# Nanobody variants against a Bacteroides DUF4248 domain-containing protein

Target, a DUF4248 domain-containing protein from Bacteroides: MKGTDSTEEFRIRSYGKGELALMYFPGKTPKVAGKSFKKFVDEHPGLRDSLAKTGLKPLSRTYTPAQVRLIVEALGEP

Starting nanobody, numbered sequentially along the chain: EVQLVESGGGLVQAGGSLRLFCAASGFTFSSYVMAWLRQAPGKRREWVATIKSDGRTKYADSVKDRFTISRDNAKNTVSLQMNSLKPEDTAIYFCARSGKDFFPKKEEDYQYWGQGTQVTVSS

Folding the sequences together gives this model.
């Protein structure tokens, strides 16, 4: 079996908001990744409302697996 | 309008190599996520590899380390270099475009498709 390269496999689970942002924007600082990711989520039609319906609050530090699934379905995997 | 035309398919012996090409037209190629998917006889189309507009790539586990997706934004082409081919790689290979911004892996994430090019790997 050939060795696995450095490509990471993404799984639907709970993630920290900063953790997920850095996965979508690797090579960025946490601040830039967070800002960039928030922009994509906020600008995607309907995604913010869908996340709100699952109980996501502005001050939450994490996404639930259901919220992560919604993000991935809207944006694609990181 | 949007057109994707695959080429480069053919018959090749196991262990051999083949390079597929996809010519794209009718849209701003450099702005879109592009992919290769494949369909073996009697099976659903499966995701093979995706390349983002910024050049980042991801691969299905079954082809990782053997296939390389690349793009040439100046020529509006996507390529798939396939090395160490196996009989299970036999399929019609499709070039596809997604409207999503990152790495869509499901067939339904791709709205535009070419007609496909046949790759047959003999043992």

All structures were computed, and every binding outcome was inferred from them rather than measured.

1. D101T and F103L, both in the nanobody's CDR3, together greatly reduced predicted binding relative to the starting design, the initial reference. Asp101 had rested against target Phe40 and shared a backbone hydrogen bond with Leu75. Phe103 had lain against target Glu77 and Pro78, with a backbone hydrogen bond to Glu77. The candidate could not be placed reliably on the target, and neither mutation could be blamed alone. Both were dropped.

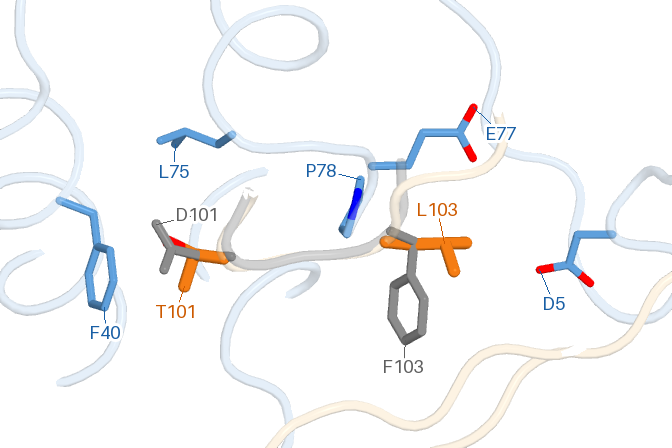
D101T and F103L are shown with target Phe40, Leu75, Glu77 and Pro78, with old side chains in gray, new ones in orange and target residues in blue. Throughout, dashed lines are the polar contacts of just the one model drawn; only those that persist from model to model count as bonds in the text.

2. D101P improved predicted binding, and this candidate became the reference. Pro101 kept the contact with target Phe40 and nestled against Leu75, although the backbone hydrogen bond to Leu75 was gone. An uncharged ring probably suited these hydrophobic helix residues better than a carboxylate did, and proline may also have stiffened CDR3.

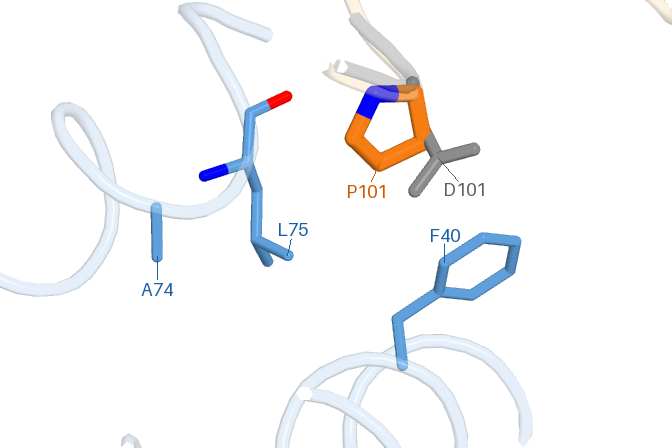
D101P is shown with target Phe40, Ala74 and Leu75.

3. G99L and K105F, both in CDR3, were together computed to be favorable and were carried forward. Position 99 made no lasting target contact as either glycine or leucine. Lys105 had leaned on target Glu77, whereas Phe105 also reached Val72 and Glu73 in the adjoining helix. The ring's broader contact was a plausible source of the gain, but an effect of Leu99 on loop shape could not be excluded.

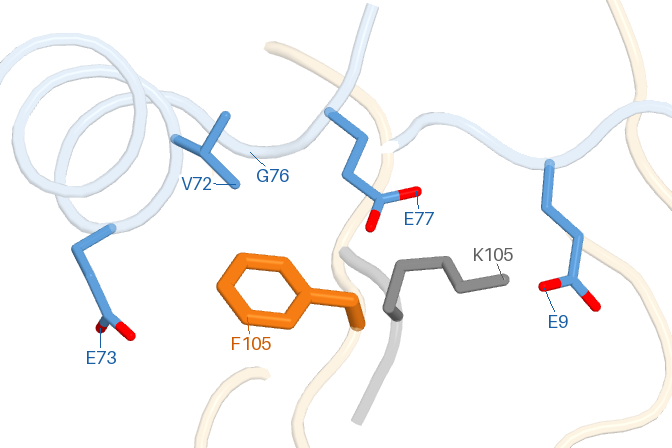
K105F is shown with target Val72, Glu73, Gly76 and Glu77.

4. F102N was expected to reduce affinity sharply. In the reference, Phe102 of CDR3 sat among target Tyr24, Phe25, Phe40, Leu75 and Gly76, and its backbone was hydrogen-bonded to that of Leu75. With asparagine, no dependable binding arrangement emerged. A small polar amide was probably a poor substitute for a ring in this largely aromatic, hydrophobic pocket.

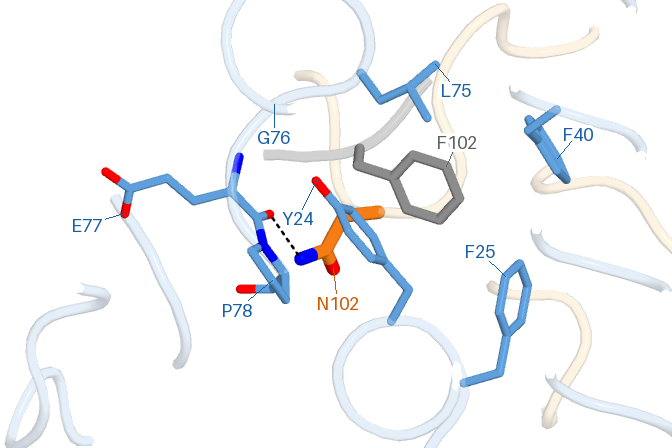
F102N is shown with target Tyr24, Phe25, Phe40 and Leu75.

5. F103D was computed to be strongly unfavorable. Asp103 preserved the backbone hydrogen bond and contact with target Glu77, but lost touch with Pro78 and brought its negative charge close to that of Glu77. Repulsion and lost packing probably outweighed a new hydrogen bond from nanobody Lys52 to the backbone of target Pro78.

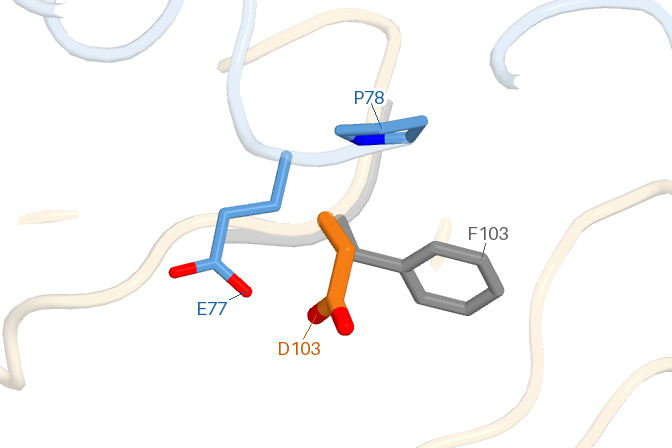
F103D is shown beside target Glu77 and Pro78.

6. With F102L, predicted binding was greatly reduced. The candidate had no trustworthy placement, so leucine's contacts could not be compared with those of Phe102. Because leucine is also hydrophobic, the result suggested that the pocket lined by target Tyr24, Phe25 and Phe40 favored the size and flat shape of a phenyl ring as well as its nonpolar character.

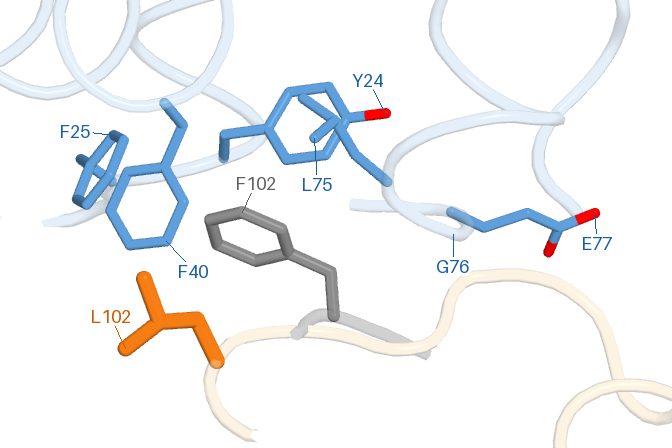
F102L is laid onto the reference pose, with target Tyr24, Phe25, Phe40 and Leu75.

7. F103N was expected to reduce affinity substantially. Asn103 retained the backbone hydrogen bond and contact with target Glu77, and exchanged the ring's packing against Pro78 for a hydrogen bond to that residue's backbone. Nanobody Lys58 meanwhile lost its own bond to target Pro78. Since asparagine is neutral, charge repulsion was unlikely to be the whole explanation for the earlier aspartate result.

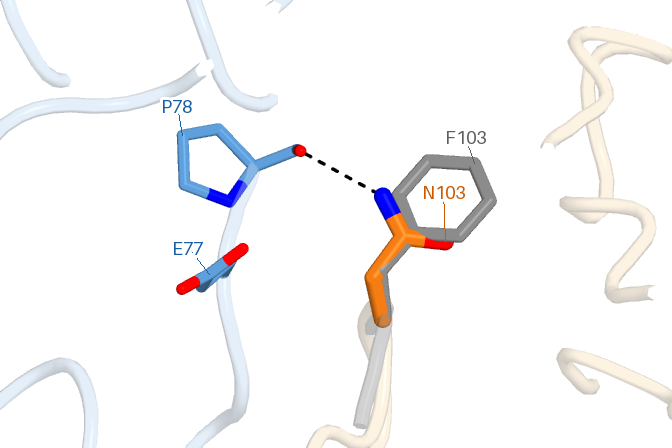
F103N is shown beside target Glu77 and Pro78.

8. K100G and F105K, in CDR3, were together computed to be highly unfavorable. Lys100 had donated a hydrogen bond to the backbone of target Glu73 and lain along Leu75 and Gly76, while Phe105 had covered target Val72, Glu73 and Glu77. The candidate's position on the target was uncertain. Earlier designs had docked with Lys105, which cast suspicion on the glycine, but the two effects were not separated.

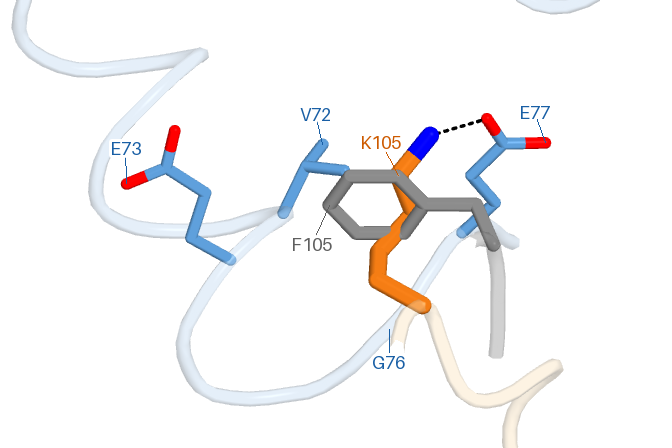
F105K is shown with target Val72, Glu73, Gly76 and Glu77.

9. K100F greatly reduced predicted binding and left no well-defined complex. Phenylalanine offers nonpolar surface, but it lacks lysine's flexibility and has no side-chain donor for the backbone of target Glu73. The site along target Leu75 and Gly76 therefore seemed to suit a slender chain with a polar tip.

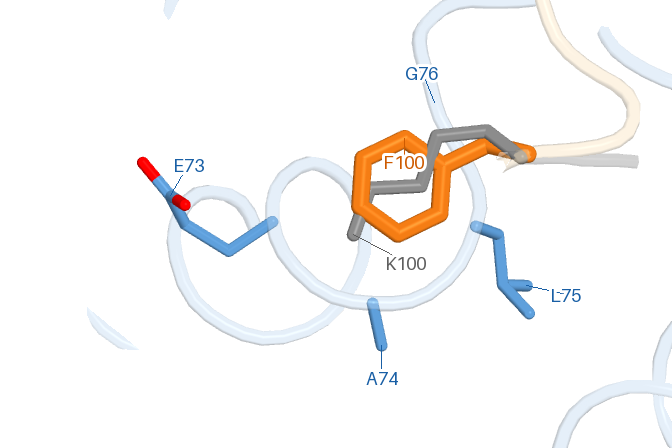
K100F is laid onto the reference pose, with target Glu73, Ala74, Leu75 and Gly76.

10. F102V was computed to be unfavorable, though less so than the earlier replacements at this position. The nanobody docked differently, with Val102 touching target Tyr24 and Gly76 but not Phe25, Phe40 or Leu75, and the backbone hydrogen bond to Leu75 was absent. Valine was probably too short to fill the pocket. The contacts did not explain why it fared better than leucine.

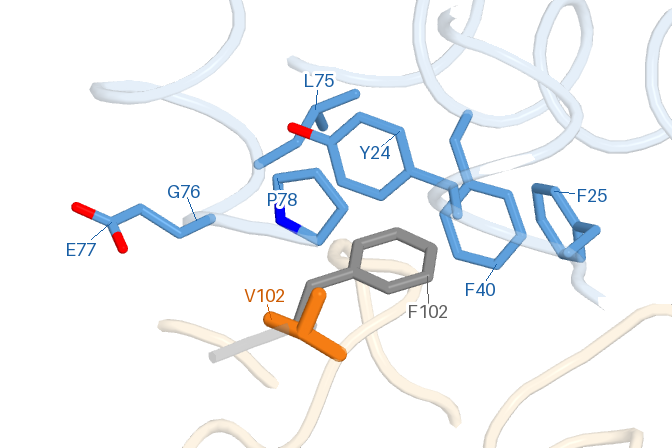
F102V is shown with target Tyr24, Phe25, Phe40, Leu75 and Gly76.

11. F102W was expected to reduce affinity by a wide margin. No credible docking replaced the fit of Phe102 among target Tyr24, Phe25, Phe40 and Leu75. Aromatic character alone thus appeared insufficient, and the larger indole may have been too bulky or differently shaped for the space.

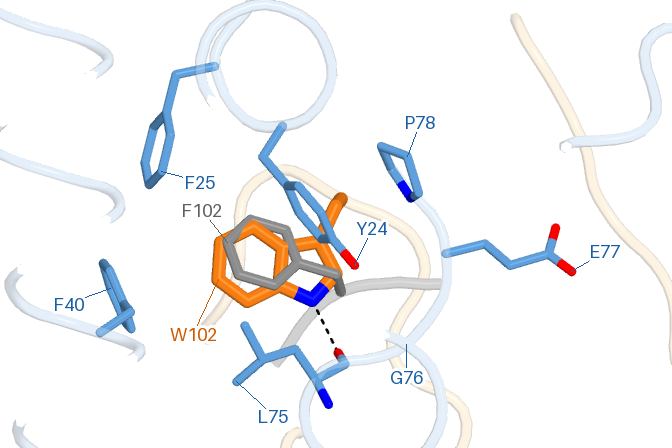
F102W is shown with target Tyr24, Phe25, Phe40 and Leu75.

12. With F103R, predicted binding was sharply reduced. Arg103 kept the backbone hydrogen bond to target Glu77, added a salt bridge to it and bonded to the Pro78 backbone, but the ring's packing against both residues was lost. The nanobody shifted, bringing its Asp61 against target Thr7 and its Lys100 against target Ala74. Even a complementary charge apparently could not replace the phenyl ring.

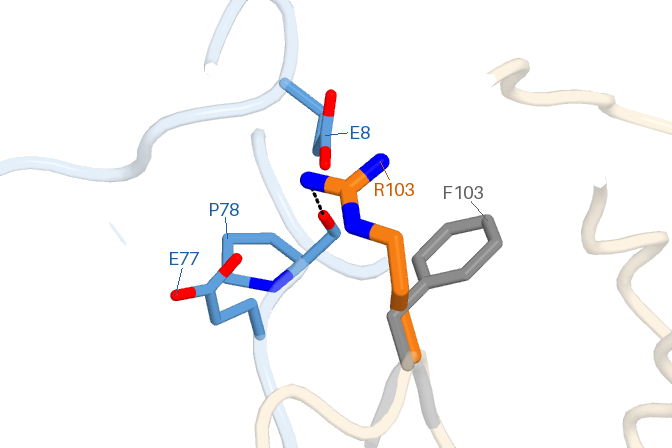
F103R is shown with target Glu8, Glu77 and Pro78.

13. K58W, in CDR2, was computed to be strongly unfavorable. Lys58 had hydrogen-bonded to the backbone of target Pro78, whereas Trp58 and its neighbor Tyr59 met target Asp5. Nanobody Arg56 lost its hydrogen bond to the backbone of target Tyr24, and nanobody Phe103 lost contact with target Pro78. The bulky ring seemed to disturb the surrounding interface as well as removing a bond.

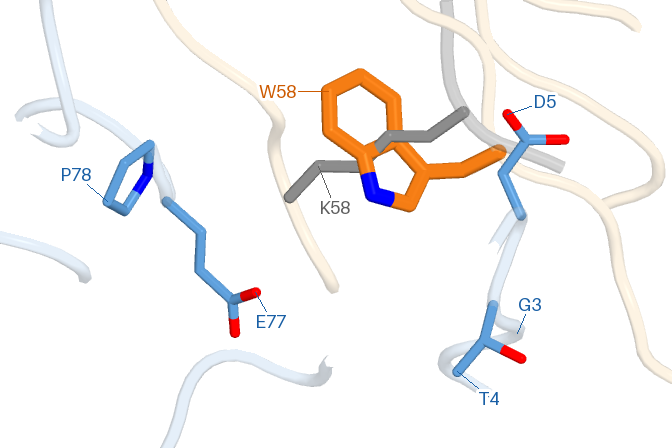
K58W is shown with target Thr4, Asp5, Glu77 and Pro78.

14. K52L, in CDR2, was expected to enhance affinity, and this candidate became the reference. Lys52 had only grazed target Tyr24, and Leu52 made no persistent target contact, so direct contacts did not explain the gain. Removing a charge near the interface, or supporting the nanobody's own loops, may have helped.

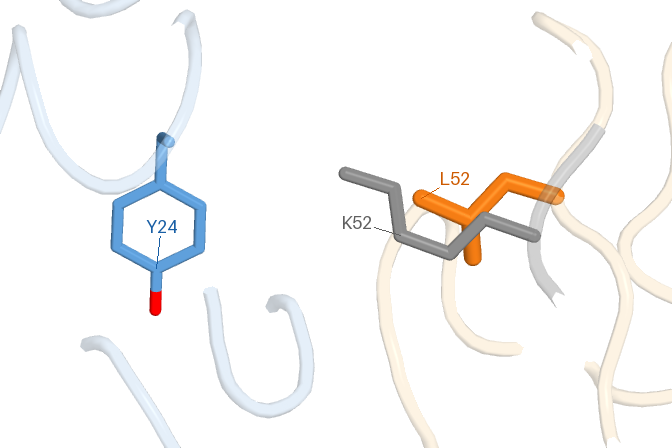
K52L is shown with target Tyr24.

15. F103N, now made alongside Leu52, again greatly reduced predicted binding. Asn103 hydrogen-bonded to the backbones of target Glu77 and Pro78 without the ring's close packing. The nanobody shifted, its Arg56 lost both the bond to target Tyr24 and the contact with Pro26, and its Lys58 lost the bond to target Pro78. Phe103 may therefore have helped hold CDR2 in position on the target.

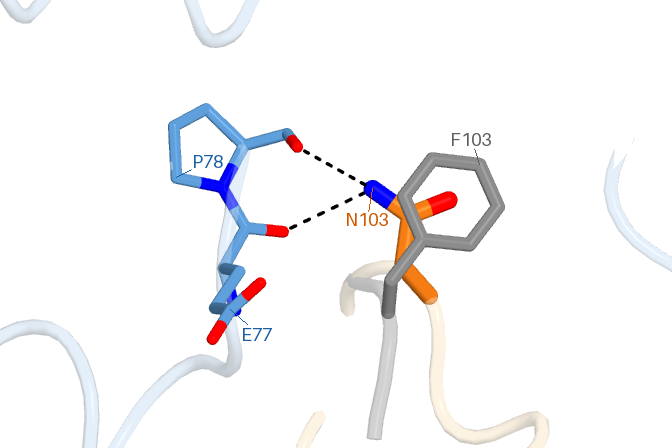
F103N is shown beside target Glu77 and Pro78.

16. F102R was computed to be highly unfavorable. Phe102 had been seated against target Tyr24, Phe25, Phe40 and Leu75, whereas the arginine candidate yielded no reliable complex. Burying a long, charged side chain among these residues would probably be costly, consistent with the poor tolerance of every other replacement tried here.

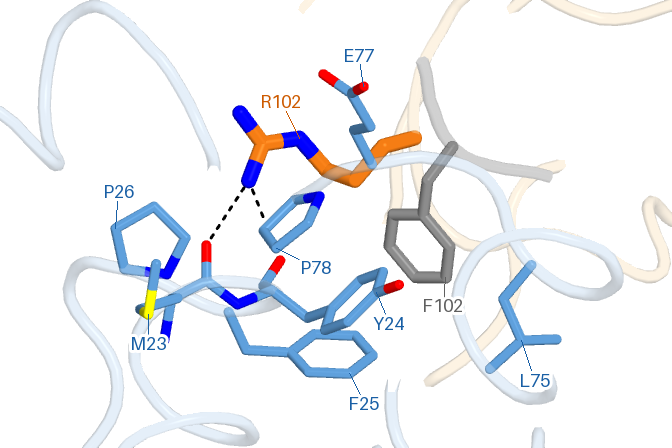
F102R is shown with target Met23, Tyr24, Phe25, Pro26 and Leu75.

The best design was candidate 14, which carried K52L, G99L, D101P and K105F. Its predicted binding was greatly improved over the start, and its interface was modelled with confidence.

Final nanobody: EVQLVESGGGLVQAGGSLRLFCAASGFTFSSYVMAWLRQAPGKRREWVATILSDGRTKYADSVKDRFTISRDNAKNTVSLQMNSLKPEDTAIYFCARSLKPFFPFKEEDYQYWGQGTQVTVSS

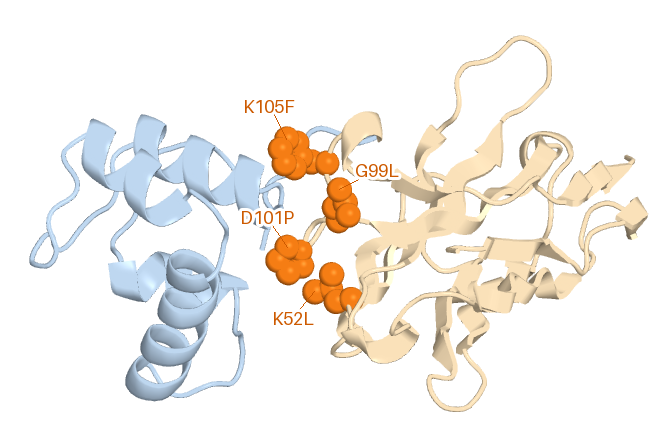
The whole final complex is shown with the target in pale blue, the nanobody in pale orange and the side chains that differ from the start as orange spheres.

The predictions favored a binder whose CDR3 ran along target residues 72 to 78, making backbone hydrogen bonds to Leu75 and Glu77. At its center, binder Phe102 occupied the pocket formed by target Tyr24, Phe25, Phe40 and Leu75, while binder Phe103 covered target Glu77 and Pro78. Phenylalanine was preferred to every alternative tried at both positions. Proline suited binder position 101, against target Phe40 and Leu75. Binder Phe105 extended the contact over target Val72, Glu73, Gly76 and Glu77, although its benefit was seen only together with Leu99.

Around this core, the favored design used long, basic side chains to reach the target's backbone: binder Lys100 to Glu73, Lys58 to Pro78 and Arg56 to Tyr24. Binder Lys106 also formed a salt bridge with target Glu73, though neither Lys106 nor Arg56 was varied. Leucine was preferred to lysine at binder position 52, for no clear structural reason. The predictions argued against smaller, larger or polar residues at binder position 102, against trading the ring at 103 for hydrogen bonds or charge, and against bulky aromatics in place of the lysines at 58 and 100.